Fitting a helical minibinder to a PrcB family protein

The target, a protease complex subunit of the PrcB family from Virgibacillus, poses a mixed chemical problem. Much of the site is loop, where greasy side chains lie beside exposed backbone groups, and charged residues sit on its helices. A binder must cover the nonpolar surface without stranding polar groups away from water.

Target sequence: MSDKLAFQKTKVDAAPDNVQEWIRQNRSKQQNKVFRENGKTYVVILLGQKTTGGYNVEMEQIRRAKTENGNSINLVSYSVTEPEQGSINIQVLTYPMAIAVLDGEVKGEFQFKRKKNGEK

Starting binder, 93 residues: SSIDELIDQFIDIVMQIYEVEDDEQLELLVYSFVKELLRQNGGDIGKVIPDLIKVAKTLRRLLRSTEDPNRITIIEKAIERLLEAIERLLKEL

A model of the two together, with the target as the first chain:
């Protein structure tokens, strides 16, 4: 069986109310969180407050992995697009984020790895 | 084009807004978007108005596939602010 977990990208509007409220309260900070609700798992990545448009977060992969101690974890790989120097962007506060939903209440710790965009 | 990139950026930012309680966020977004469009068009109001109409039409198409009431309200408010901006610009022609 594959160690990759199937997920779908989703929008805040489709998340449970407690996830939406947590995002509202915390979106100015760079942080990540996992919620298990109604037989589903929501993985949230917040980049925090930005002063322009042009940022994007992409959830690349979620897979089962093991630590050096043999403990099972769920590893989330994501990438970030940042505005290029000199590019034209709307000058307004933004709160870039990504949300993934997985079927079932996925057990275990989630860890996050930011991949470099476009380098590999 | 840089104009098409700004339009895409505007729509992406609208879709990131998840609170319906305060119109001021949408007002600031629309103001900043119009300001940047004017800068890119050398202040030519006549070139900016068609771009704003295009964005409003794009948002109306998104409404046809939108089911969440909060998302619907946000998109409708964004369209309203764009129409108000168009009206203000037309008065300056």

All structures and binding changes here are computed, and none has been checked by experiment. Every substitution is made in the binder, starting from the working design, the best one so far.

1. The first mutant carries Y18→T, Q25→E and S32→G. Loop residue Y18 rests on target V12 and M97; in helix 2, Q25 grazes target R27 and S32 hydrogen-bonds to the target's Q91 backbone. Predicted binding comes out stronger, and this becomes the working design. T18 keeps only V12 and G32 loses the hydrogen bond, but E25 forms a salt bridge with R27, which may outweigh those losses.

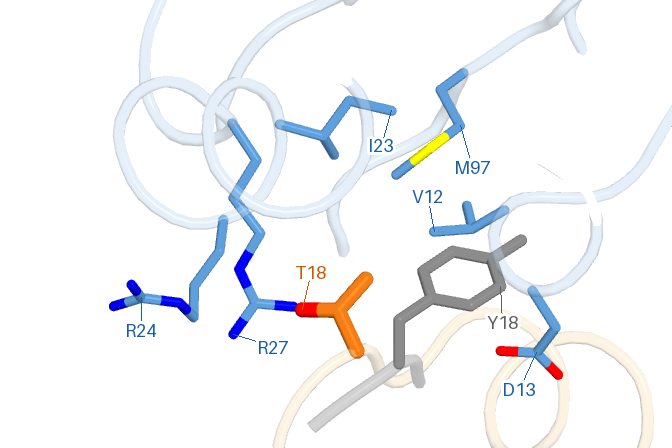
Y18→T near target V12, R24 and M97, with the old side chain gray, the new one orange and target residues blue. Dashes in these pictures mark polar contacts in a single prediction; a bond that most other predictions lack is treated as absent in the text.

2. L28→Q, L29→R and E36→K all fall in helix 2. L28 brushes target V92, L29 lies against target I90 and V92, and E36 against target I88. On this prediction, binding would be far weaker, and the mutant is dropped. No reliable complex emerges. Placing arginine's charge against two hydrophobic side chains is a plausible cause.

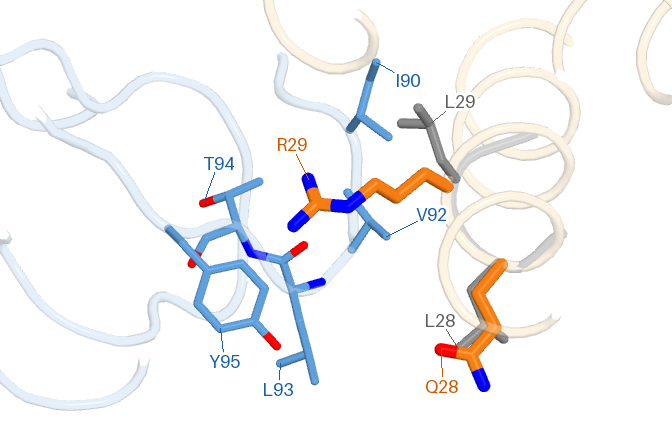
L29→R and L28→Q, overlaid on the earlier pose near target I90 and V92.

3. Next come Q9→M, E25→W and E36→N. Q9, in helix 1, nestles against target G53, N89 and I90, hydrogen-bonding to N89 and the I90 backbone. E25 pairs with target R27, and E36 contacts target I88. Predicted affinity falls sharply, so none is kept. The binder's placement is uncertain, but methionine cannot reproduce the amide's hydrogen bonds, nor tryptophan the salt bridge; either loss could matter.

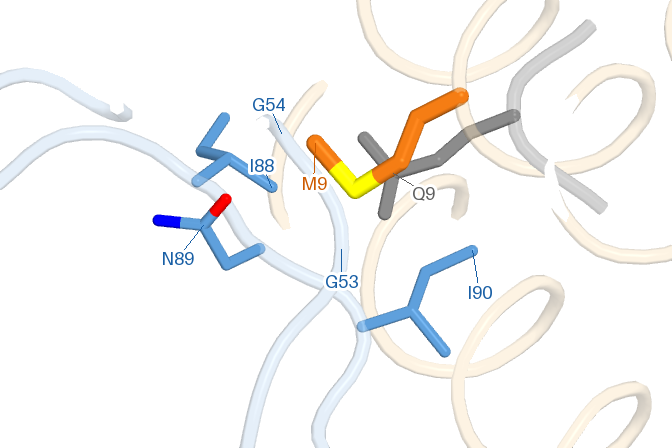
Q9→M beside target G53, G54, N89 and I90.

4. This mutant combines I13→T, E19→M and L28→M. I13, in helix 1, sits on target T94, loop residue E19 forms a salt bridge with target R24, and L28 skims target V92. With these changes, modelled binding is weaker, and the working design stands. T13 scarcely reaches T94, M19 touches R24 without pairing charges, and M28 remains peripheral. Lost packing and charge pairing probably outweigh new contacts from binder Q9 and E25 to target G54 and Y95.

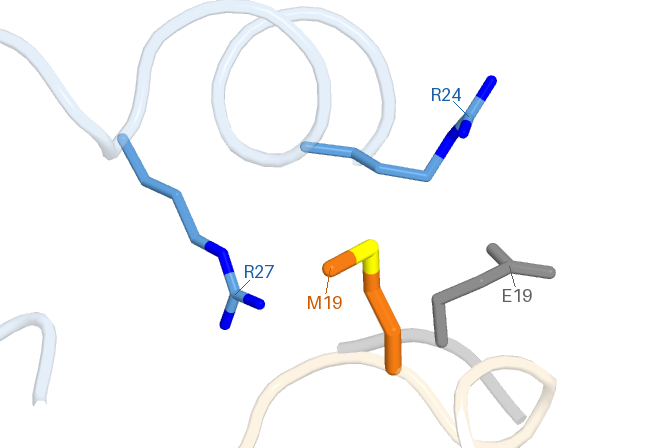
E19→M near target R24 and R27.

5. F10→Y is tried with E19→M and L28→I. F10, in helix 1, lies on target I90, E19 pairs with target R24, and L28 is marginal to target V92. The prediction is for much weaker binding, and the set is discarded. There is no dependable pose. Since M19 allowed one in mutant 4, suspicion falls on tyrosine's added hydroxyl near a nonpolar contact, or on isoleucine's branching within the helix.

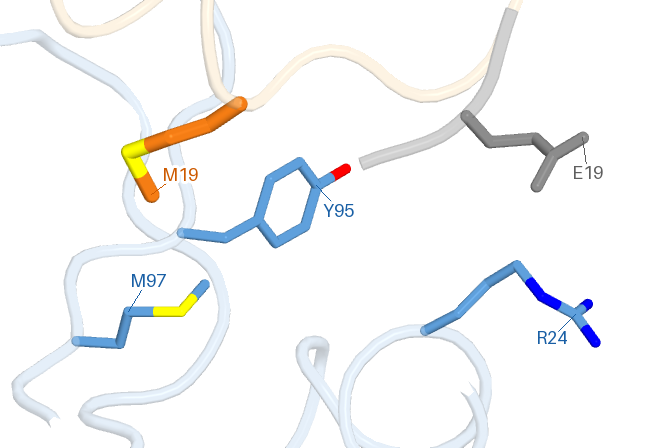
E19→M, overlaid on the earlier pose near target R24, Y95 and M97.

6. The substitutions are L6→F, E36→S and R71→S. L6, in helix 1, covers target I88 and N89, E36 meets target I88, and R71, in helix 4, forms a salt bridge with target D13. Computed affinity drops steeply, and all are rejected. F6 keeps leucine's partners, S36 loses the I88 packing, and S71 offers D13 only a hydrogen bond. Binder L29 also leaves target I90, suggesting that the bulkier ring or the smaller serines unsettle the fit.

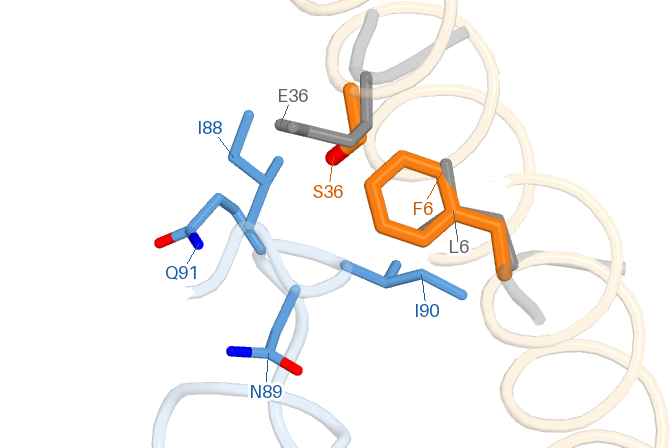
L6→F and E36→S along target I88, N89, I90 and Q91.

7. Here Q9→F accompanies Q40→A and D68→R. Q9 hydrogen-bonds to target N89 and I90, Q40 in helix 2 leans on target I88, and loop residue D68 lies near the like-charged target D13. Predicted binding comes out far weaker, leaving the working design unchanged. No trustworthy complex is found. Arginine should suit D13, so the likelier problems are a ring replacing Q9's amide and the shortening at position 40.

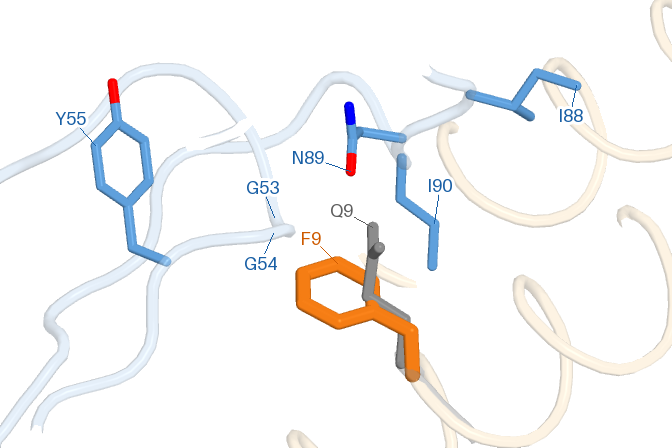
Q9→F, overlaid on the earlier pose near target G53, G54, N89 and I90.

8. Helix 2 receives L28→R, E36→A and Q40→V. L28 just reaches target V92, while E36 and Q40 both press on target I88. On this prediction, binding would be stronger, and all three are carried forward. R28 stays peripheral, A36 makes only light contact, and V40 packs on I88, joined by binder R39. Less polar surroundings probably suit that isoleucine, even though binder F10 and L29 lose their packing on target I90 and V92, respectively.

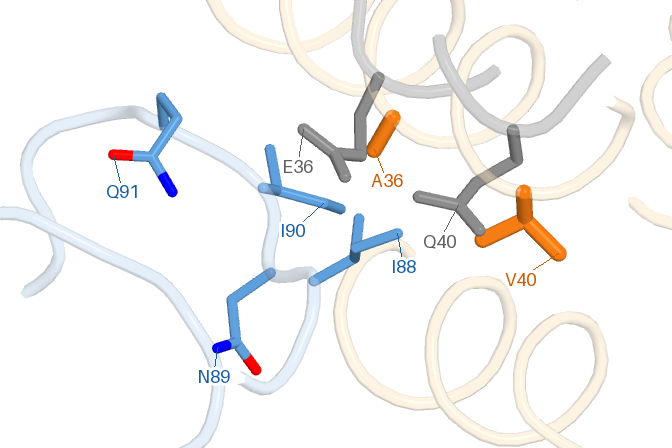
E36→A and Q40→V beside target I88, N89, I90 and Q91.

9. Q9→R is combined with R39→N and R71→H. Q9 holds its two hydrogen bonds to the target's N89 and I90, R39 in helix 2 lies along target I88, and R71 pairs with target D13. Predicted affinity is greatly reduced, and the mutant is set aside. It cannot be placed with confidence. Arginine is polar but longer than glutamine and only donates hydrogen bonds, so polarity alone may not suffice here.

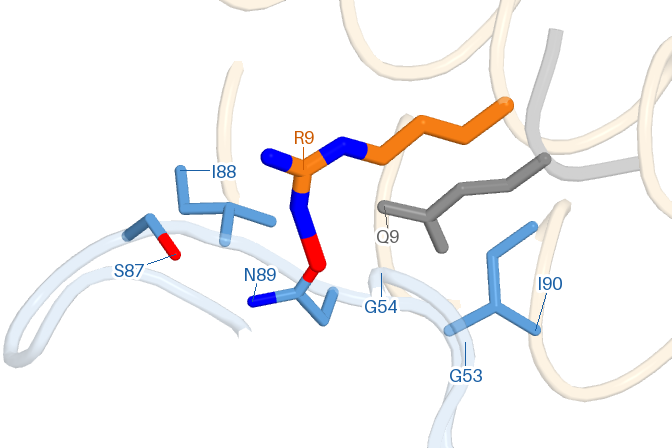
Q9→R near target G53, G54, N89 and I90.

10. The next pair is A36→P and R39→E. A36 lightly touches target I88, N89 and I90, and R39 rests on I88. With both, modelled binding is about equal, and the working design is retained. P36 packs on target N89 and Q91, and E39 still meets I88, suggesting that this contact depends more on the side chain's carbons than on its charge. Added packing elsewhere may offset the loss of binder E25's salt bridge.

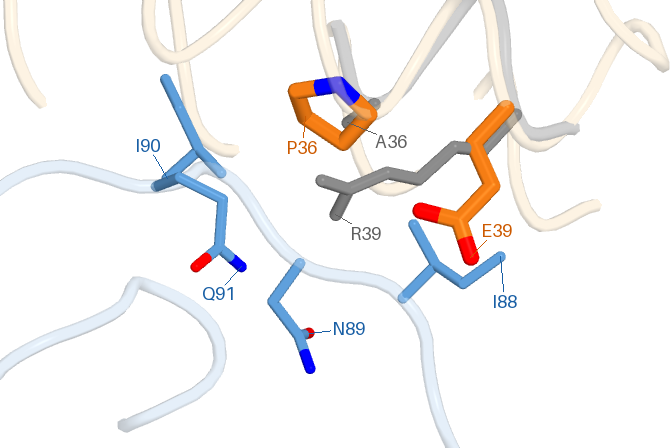
A36→P and R39→E beside target I88, N89 and Q91.

11. Q16→N and E19→D each remove one methylene group. Q16, in helix 1, hydrogen-bonds to the target's Y95 backbone, and E19 pairs with target R24. Binding is predicted to strengthen, and this becomes the working design. Yet both interactions fade to glancing contacts, and binder T18 loses its packing on target V12. The contacts do not explain the gain.

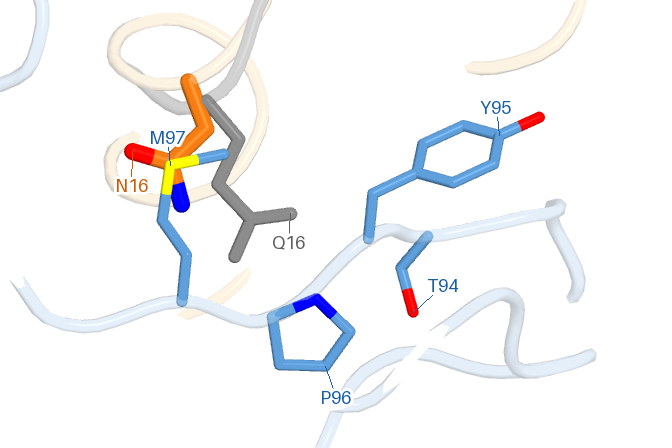
Q16→N near target Y95, P96 and M97.

12. This mutant has L6→M, Q9→Y and V40→I. L6 and V40 flank target I88, while Q9 fits against target G53 and G54 and hydrogen-bonds to N89 and I90. Computed affinity is far lower, and nothing is kept. No convincing pose results. The other two changes are conservative, so the likeliest cause is that tyrosine cannot match glutamine's shape and bonding.

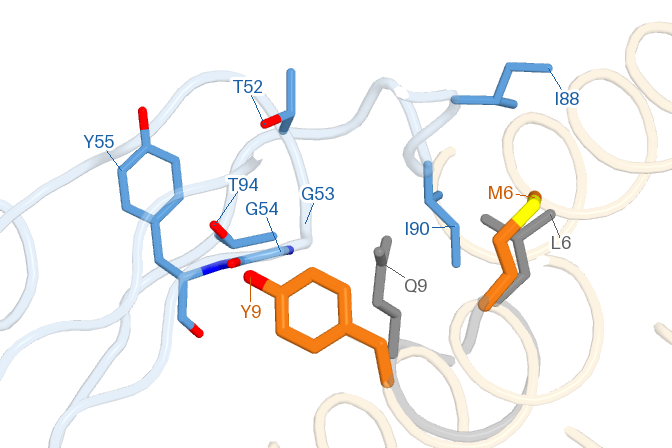
Q9→Y and L6→M, overlaid on the earlier pose near target G53, G54, I88 and I90.

13. D12→S and K57→R, in helices 1 and 3, alter residues with no steady target contact, while R71→M replaces the salt-bridge partner of target D13. Predicted binding comes out about the same, so the working design stays. S12 and R57 remain uninvolved, and M71 lies against D13. The salt bridge appears dispensable, perhaps because exposed ion pairs compete with water.

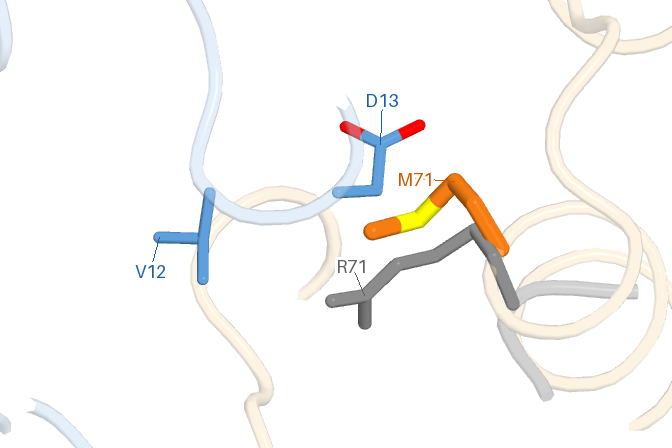
R71→M near target V12 and D13.

14. D19→S is paired with A36→S. D19 grazes target R24, and A36 skims target I88, N89 and I90. On this prediction, binding would be weaker, and neither is adopted. S19 contacts R24, and S36 hydrogen-bonds to the target's Q91 backbone. Binder F10 gains packing on target I90, but L29 loses it and R39 leaves target I88. The new bond may not repay this rearrangement and the lost charge near R24.

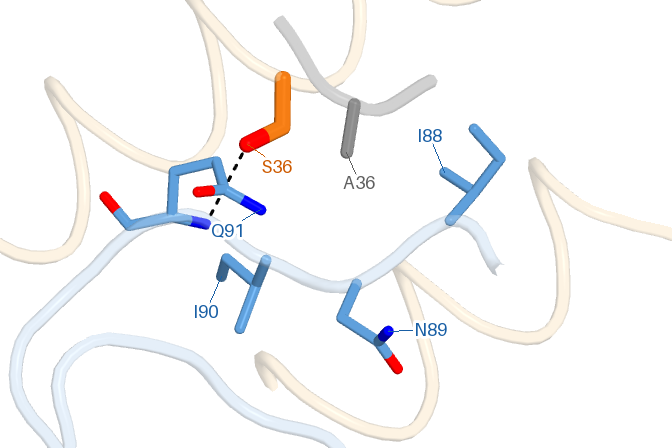
A36→S beside target I88, I90 and Q91.

15. The changes are M15→Q, D68→G and R71→M. M15, in helix 1, brushes target V12, while D68 and R71 both contact target D13, one with like charge and one with opposite. Predicted affinity improves, and all three are carried forward. Q15 packs on target K11, G68 removes the repulsion, and M71 still touches D13. Binder D12 now pairs with K11, and binder F10 and N16 pack on target I90 and M97. Since mutant 13 included R71→M without a gain, the other two substitutions are the likelier contributors.

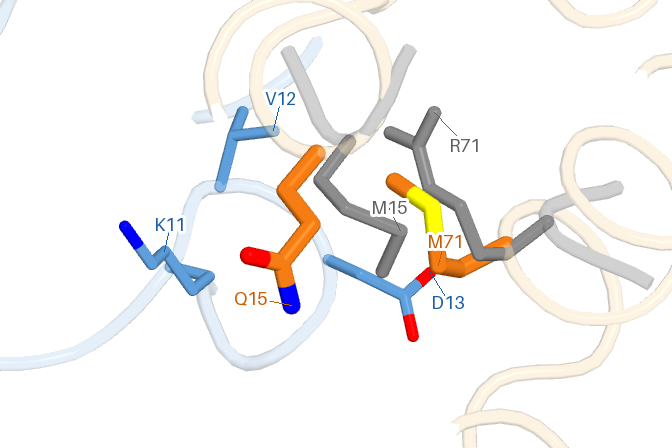
R71→M and M15→Q near target K11, V12 and D13.

16. L6→K, I17→P and A36→T are made together. L6 covers target I88 and N89, loop residue I17 grazes target V12, and A36 sits on target I90. With these, modelled binding is far weaker, and the mutant is discarded. K6 touches I88 and hydrogen-bonds to its backbone, and T36 stays on I90, but binder D12, Q15 and N16 lose their contacts with target K11 and M97. Proline may distort the end of helix 1, though its effect is not isolated.

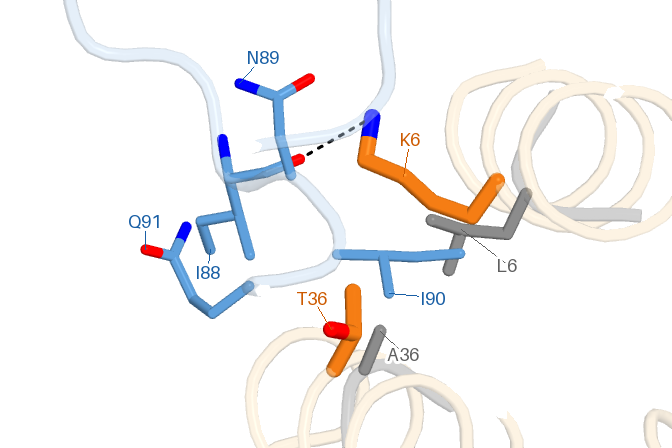
L6→K and A36→T along target I88, N89 and I90.

The best design is mutant 15, which incorporates mutants 1, 8 and 11. It has a confidently modelled interface and is predicted to bind far better than the starting design.

Final sequence: SSIDELIDQFIDIVQNITDVEDDEELERLVYGFVKALLRVNGGDIGKVIPDLIKVAKTLRRLLRSTEGPNMITIIEKAIERLLEAIERLLKEL

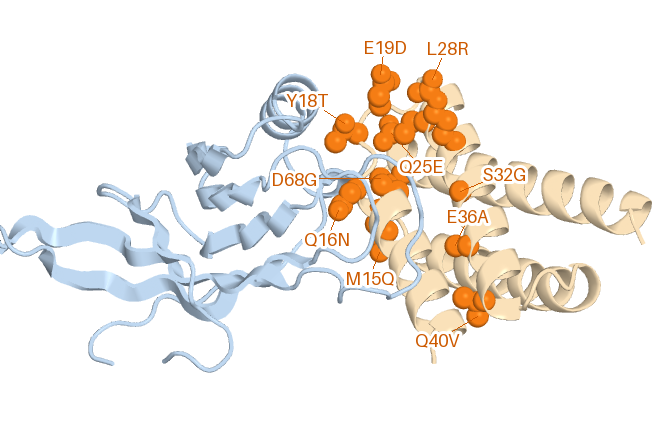
The final complex, with the target pale blue, the binder pale orange and side chains that differ from the start as orange spheres.

The predictions favor a binder that wraps the target's I88–I90 loop in nonpolar surface: L6, V40 and the chain of R39 on I88, and F10, L29, F33 and a small A36 on I90. Within this patch they favor glutamine at binder position 9, hydrogen-bonded to target N89 and the I90 backbone. Binder I13 adds packing on target T94, and N16 on target M97.

Toward the edges, the predictions favor acidic binder residues facing the target's basic ones, D12 at K11, D19 at R24 and E25 at R27, supported by the small polar T18 and Q15. Beside target D13, uncharged residues at binder positions 68 and 71 suffice.

The clearest thing to avoid is replacing Q9, since every mutant that does so loses a reliable pose. Replacing L6, adding charge at position 29 or placing a larger polar residue than alanine at position 36 also accompanies poorer predicted binding, although these substitutions are never tested alone.